Mutating a minibinder against a bacterial dUTP diphosphatase

The most distinctive residue of this site was a phenylalanine on one of the target's helices, its ring offering a hydrophobic foothold among charged and polar side chains. The target was the dUTP diphosphatase of Metabacillus halosaccharovorans, and the binder was a helical protein of 74 residues. All structures and binding verdicts here were computed, not measured.

Target sequence: MNLEKLLKMQRAFDDRIIDKHELDGQELFLNKIIALKVELGELANEWQGFKYWKEDPQPKPDMLEEFVDCLHFILSIGLELEFNVTEHYIHNSFETVSIIDHFDMIYDQISTVKLRQTIDSYQTLLEFFLGLGERLGFTPEMIEAAYLMKNKVNHERQDQGY

Starting binder: MSRLDRLIERAGGDHHFTRLASRAVADQVDLGLPADRSIQVLKHVLKRDPPELARAKAEYYFGDRPEVVEILLS

The binder's second helix lay across that ring, target Phe128, and reached toward target Leu115 and Arg116, while its third helix faced target Asp101 and Asp108. Every mutation below was in the binder. Each candidate was built on and compared with the running best, initially the starting design.

1. D14H, H16I and R37L replaced an aspartate hydrogen-bonded to target His91, a histidine against target Tyr89 and His91, and an arginine paired with target Asp101. The set was predicted to be harmful, and no reliable binding mode emerged. Leucine cannot form a salt bridge, which may have contributed.

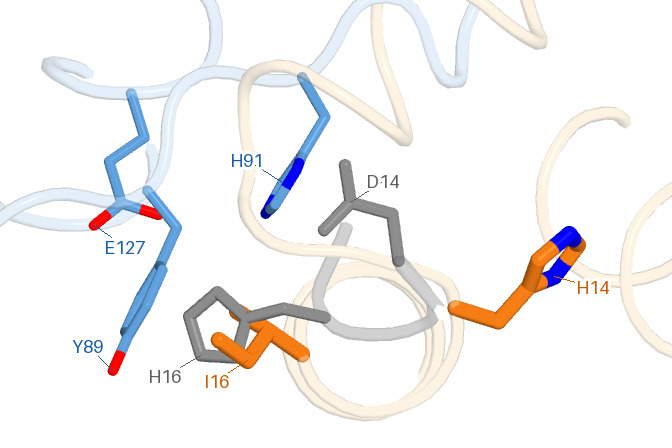
H16I and D14H, overlaid on the earlier pose near target Tyr89, His91 and Glu127, with old side chains gray, new ones orange and target residues blue. Here and below, any dashes link polar atoms that lie close in one sampled model; the description keeps to bonds found in a majority of the models.

2. D14N, R37I and R48D changed the aspartate at target His91, the arginine bridging to target Asp101, and an arginine resting on target Ser93. Together they were predicted to be damaging. The binder's placement became uncertain, possibly because it lost positive charge facing an acidic stretch of the target.

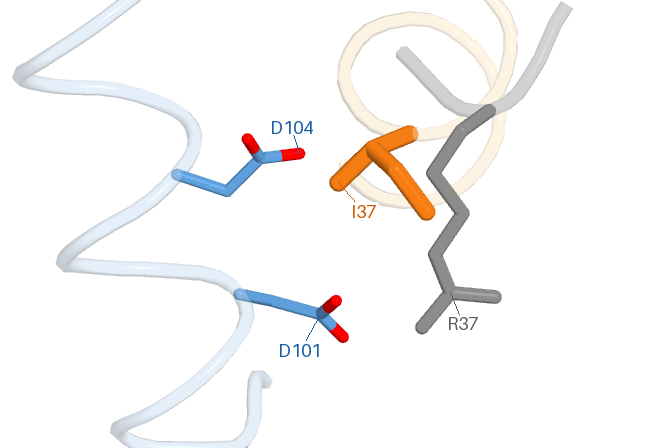
R37I, overlaid on the earlier pose, with target Asp101 and Asp104.

3. A24D, D27V and V45I came next. Ala24 sat on target Phe128, Asp27 touched target Thr112 and paired with Arg116, and Val45 grazed target Val97. The combination was predicted to be harmful, leaving no trustworthy complex. Putting a carboxylate against an aromatic ring while removing a salt bridge was a plausible cause.

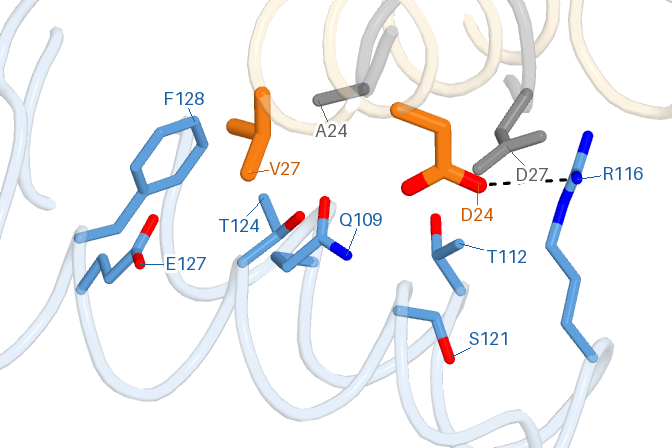
A24D and D27V among target Thr112, Arg116, Glu127 and Phe128.

4. F17M, A21Y and R48K altered a ring nestled against target Ser93, Phe94 and Phe128, an alanine just reaching target Met105 and Phe128, and the arginine at target Ser93. This candidate was predicted to be damaging and had no dependable pose. Flexible methionine may have been a poor substitute for the flat ring, though no single mutation could be blamed.

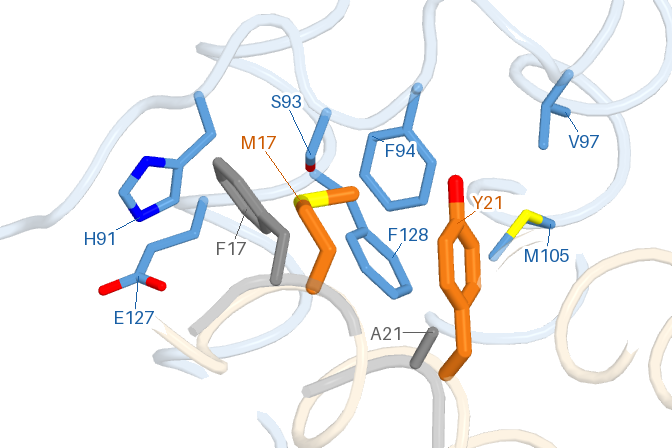
F17M and A21Y, overlaid on the earlier pose, with target Phe94, Met105 and Phe128.

5. Q28I, L31P and R48Y replaced a glutamine against target Asp108, a leucine lying on target Thr112, Leu115 and Arg116, and the arginine beside target Ser93. The changes were predicted to be harmful, and the docking was unresolved. Proline was a natural suspect, since it lacks the backbone NH a helix uses and covers less surface than leucine.

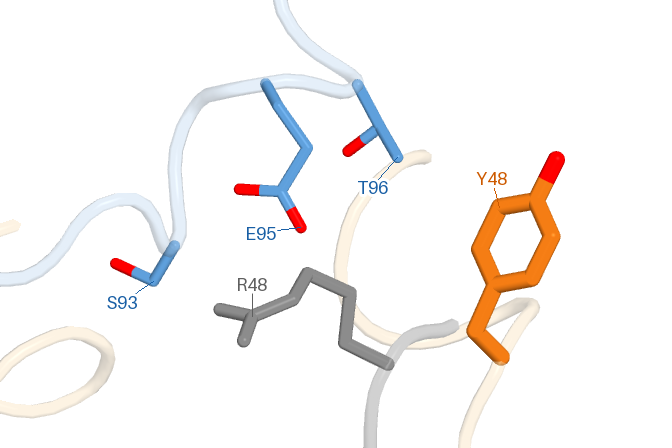
R48Y, overlaid on the earlier pose, beside target Ser93, Glu95 and Thr96.

6. L20Y, R23V and L33V were combined. Leu20 rested on target Glu127 and Phe128, Arg23 brushed target Asp120, and Leu33 leaned on target Leu115. Their joint effect was predicted to be damaging, with no convincing arrangement of the chains. Tyrosine may have crowded the surface around target Phe128, and valine may have fallen short of Leu115.

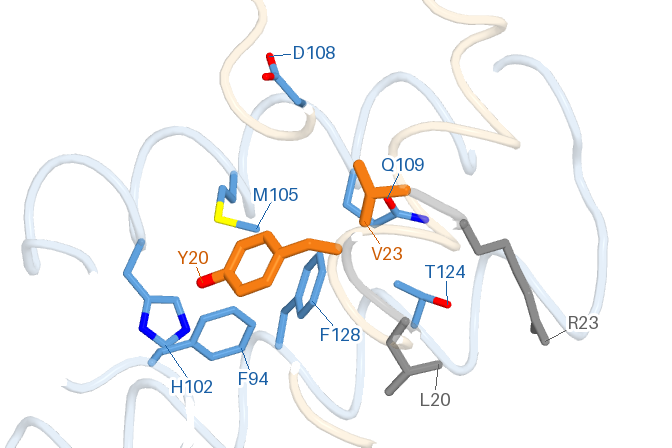
L20Y and R23V, overlaid on the earlier pose, with target Met105, Thr124 and Phe128.

7. F17K, D27F and R48Y changed the ring beside target Phe94 and Phe128, the aspartate paired with target Arg116, and the arginine at target Ser93. The trio was predicted to be harmful and could not be placed reliably. It put charge at an aromatic contact and an aromatic ring at a charged one, probably suiting neither.

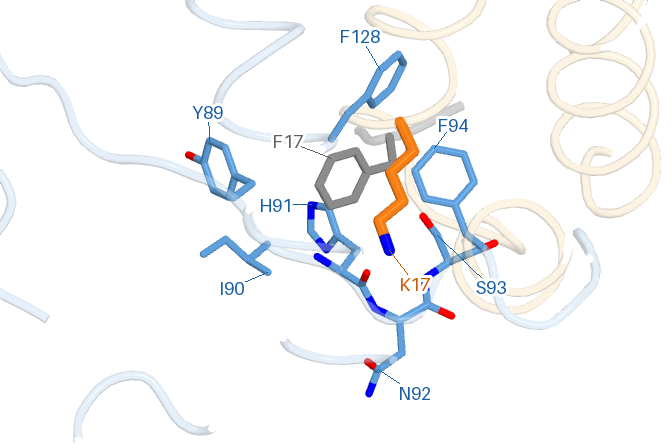
F17K, overlaid on the earlier pose, near target Ser93, Phe94 and Phe128.

8. H16Q, F17L and R37Q removed the histidine at target Tyr89 and His91, the ring at target Phe94 and Phe128, and the charge facing target Asp101. This was predicted to be damaging, and the interface became ill-defined. Leucine kept hydrophobicity and glutamine kept polarity, so the ring shape or the full charge may have mattered.

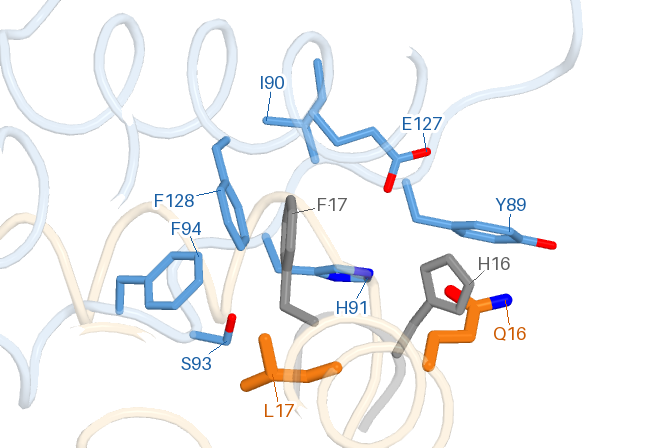
F17L and H16Q, overlaid on the earlier pose, with target Tyr89, His91, Phe94 and Phe128.

9. L31M, L33E and V41R replaced the leucines around target Leu115 and a valine against target Asp101. The group was predicted to be harmful, yielding no credible pose. Arginine near an aspartate looked reasonable, but glutamate probably made a poor neighbor for target Leu115.

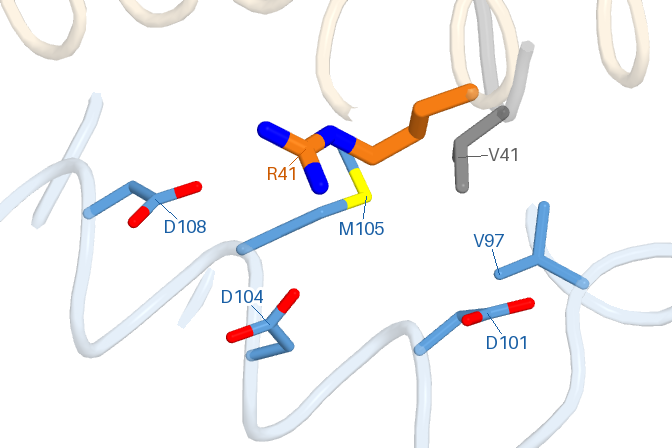
V41R, overlaid on the earlier pose, among target Val97, Asp101, Asp104 and Asp108.

10. D14Q, H16L and V41W changed the aspartate and histidine at target His91, plus the valine at target Asp101. They were predicted to be damaging, and the binding geometry stayed in doubt. Tryptophan may have been too bulky for a space that held valine.

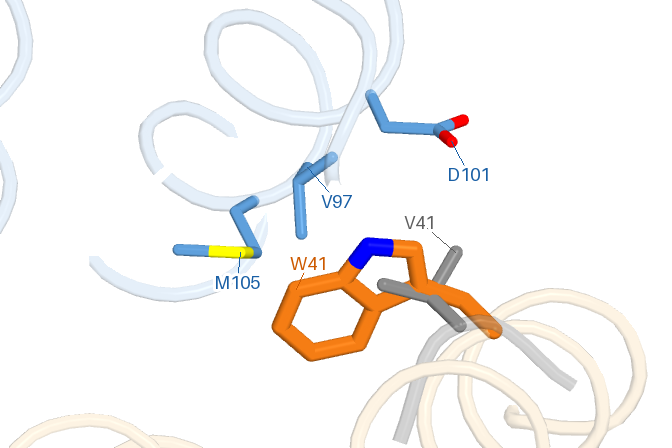
V41W with target Val97, Asp101 and Met105.

11. R6E, H16R and A21Y replaced an arginine with no steady target contact, the histidine against target Tyr89 and His91, and the alanine at the fringe of target Met105 and Phe128. The set was predicted to be advantageous and became the running best, carrying all three mutations forward. Arg16 kept the histidine's contacts and added a hydrogen bond to target His91, while Tyr21 settled onto target Met105 and Phe128. Binder Asp27 also lay more closely against target Arg116, and Glu6 stayed clear of the interface. Tyrosine plausibly filled hydrophobic space that alanine had left open, although its presence in candidate 4 showed it was no guarantee.

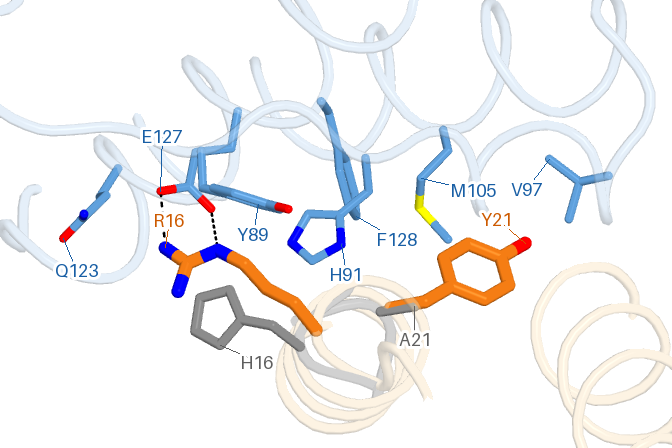
H16R and A21Y with target Tyr89, His91, Met105 and Phe128.

12. L20N, L31I and L33I changed the leucine on target Glu127 and Phe128 and the leucines around target Leu115. The result was predicted to be severely damaging, with no reliable complex. Asparagine gave up hydrophobic contact, and isoleucine, branching nearer the backbone, may not have fitted where leucine did.

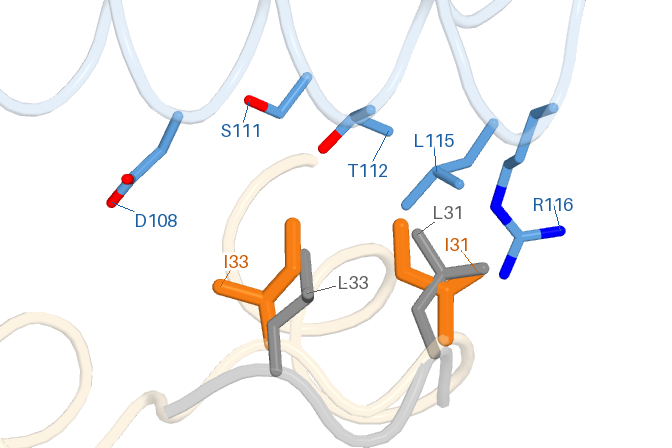
L31I and L33I beside target Thr112, Leu115 and Arg116.

13. R16Q, D27Q and L33T replaced the arginine at target Tyr89 and His91, the aspartate at target Thr112 and Arg116, and the leucine on target Leu115. This candidate was predicted to be harmful. Gln16 only skimmed target Ile90 and Asn92, and Thr33 hardly reached Leu115. Gln27 lost the salt bridge but still touched target Arg116, met Ser121, and hydrogen-bonded to Gln109, Asp120 and Thr124. Binder Arg23 gained a hydrogen bond to target Thr124 and a salt bridge to Glu127. These new polar links apparently did not repay what was lost.

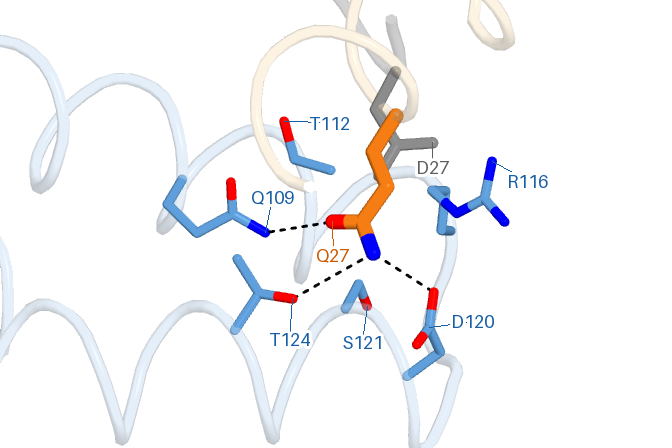
D27Q among target Gln109, Arg116, Asp120 and Thr124.

14. R16H, L20Y and R48S altered the arginine bonded to target His91, the leucine on target Glu127 and Phe128, and an arginine now resting on target Thr96. The mutations were predicted to be very harmful, and no settled pose remained. Histidine had been compatible with the starting pose, so suspicion fell more on the bulky tyrosine or the short serine.

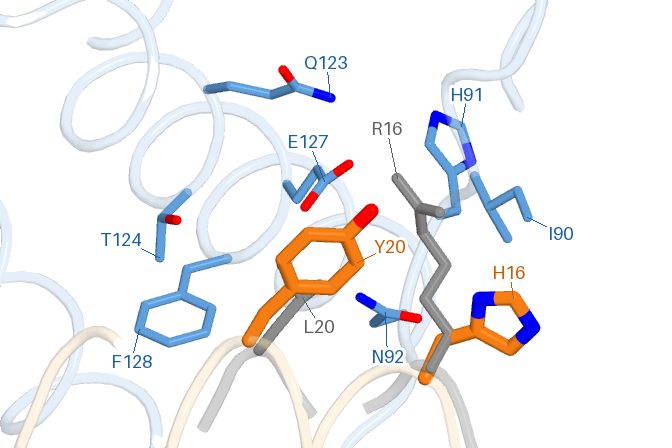
L20Y and R16H with target His91, Thr124, Glu127 and Phe128.

15. R16Y, Q28E and V45T changed the arginine at target Tyr89 and His91, the glutamine against target Asp108, and a valine lightly touching target Thr96 and Val97. The combination was predicted to be highly damaging, leaving the binder's position unclear. Glutamate beside target Asp108 could have introduced repulsion.

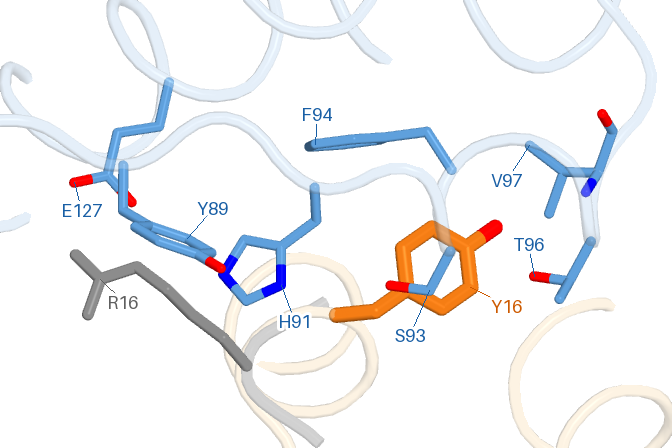
R16Y, overlaid on the earlier pose, near target Tyr89, His91 and Glu127.

16. R16Y, F17W and D27N replaced the arginine at target His91, the ring now against target Ser93, Phe94 and Val97, and the aspartate paired with target Arg116. They were predicted to be strongly harmful and gave no dependable docking. Adjacent bulky rings may have crowded the target's loop, while asparagine could not keep the ion pair.

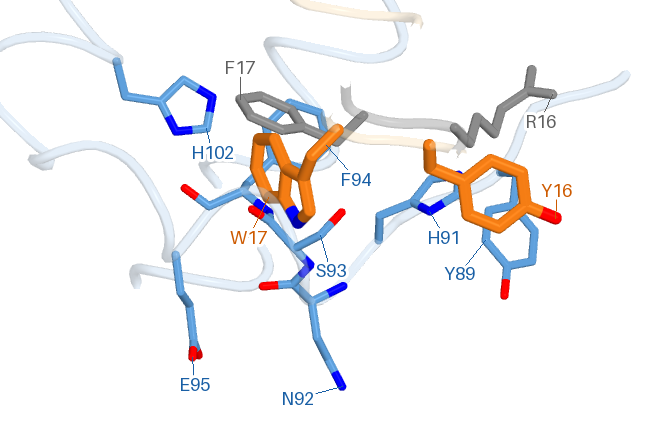
F17W and R16Y, overlaid on the earlier pose, with target Tyr89, His91, Ser93 and Phe94.

17. L31N, S38G and R48Q changed the leucine on target Thr112, Leu115 and Arg116, a serine now just touching target Asp108, and the arginine on target Thr96. The set was predicted to be severely damaging, without a credible interface. Asparagine probably covered the leucine's patch poorly, and glycine may have loosened the third helix.

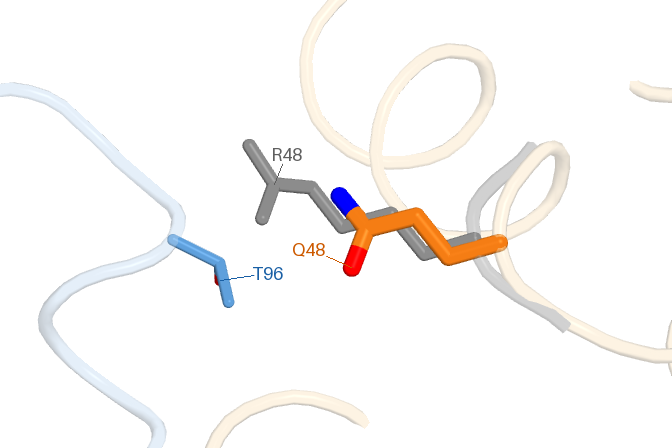
R48Q, overlaid on the earlier pose, beside target Thr96.

18. D14N, D30E and K57Y replaced an aspartate now only brushing target Tyr89, His91 and Ser93, an aspartate paired with target Arg116, and a lysine with no steady target contact. Together they were predicted to be highly advantageous, and this became the running best. Glu30 kept the salt bridge, while neither Asn14 nor Tyr57 held a steady target contact. Binder Arg16 left target Tyr89, and binder Arg23 came close to the like-charged target Arg116. Glutamate's longer reach and greater helix preference might have helped, but the contacts did not explain so large a gain.

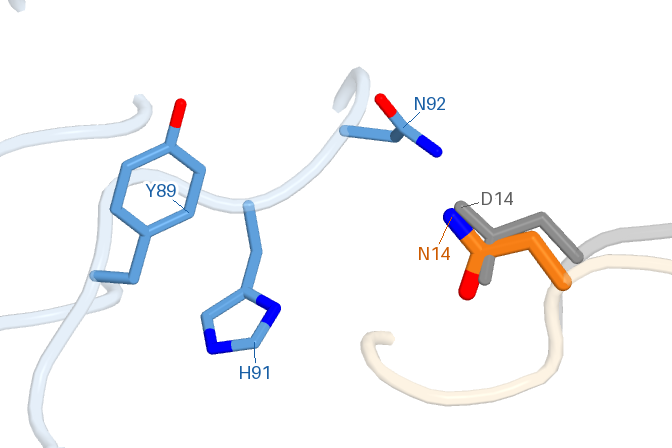
D14N near target Tyr89, His91 and Asn92.

Candidate 18 was the overall best, carrying R6E, D14N, H16R, A21Y, D30E and K57Y. It had a confidently modelled interface and was predicted to be far better than the start.

Final binder: MSRLDELIERAGGNHRFTRLYSRAVADQVELGLPADRSIQVLKHVLKRDPPELARAYAEYYFGDRPEVVEILLS

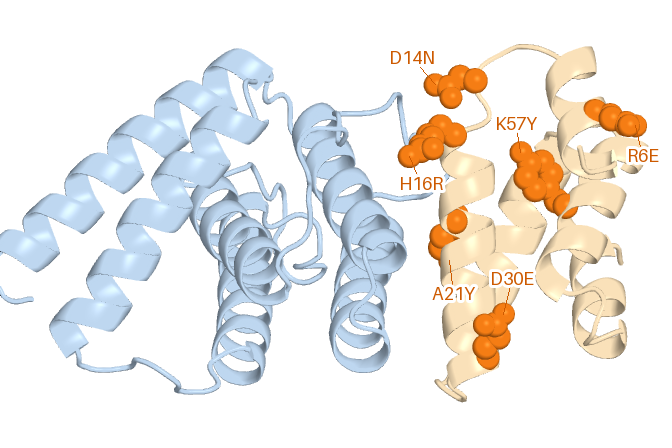
The whole final complex, with the target pale blue, the binder pale orange and side chains that differ from the start as orange spheres.

Because mutations always came in groups, the lessons for single positions were inferences. The predictions favored a hydrophobic center, with binder Phe17 on target Phe94 and Met105, Tyr21 on target Met105 and Phe128, small Ala24 on target Phe128, and Leu20 against target Glu127. They also favored leucines at binder positions 31 and 33 around target Leu115, and compact Val41 on target Val97.

Around that center, the predictions favored complementary charges: binder Asp27 and Glu30 for target Arg116, Arg37 for target Asp101, and Arg16 for target Glu127, its partner in the final model. Neutral, polar Gln28 and Ser38 met target Asp108, and binder Arg48 rested on target Thr96.

The changes to avoid, judging by the candidates predicted to be harmful, were removing those charges, replacing Phe17 or the interface leucines even with similar residues, adding bulk at binder positions 20 or 41, and placing acids against target Phe128, Leu115 or Asp108.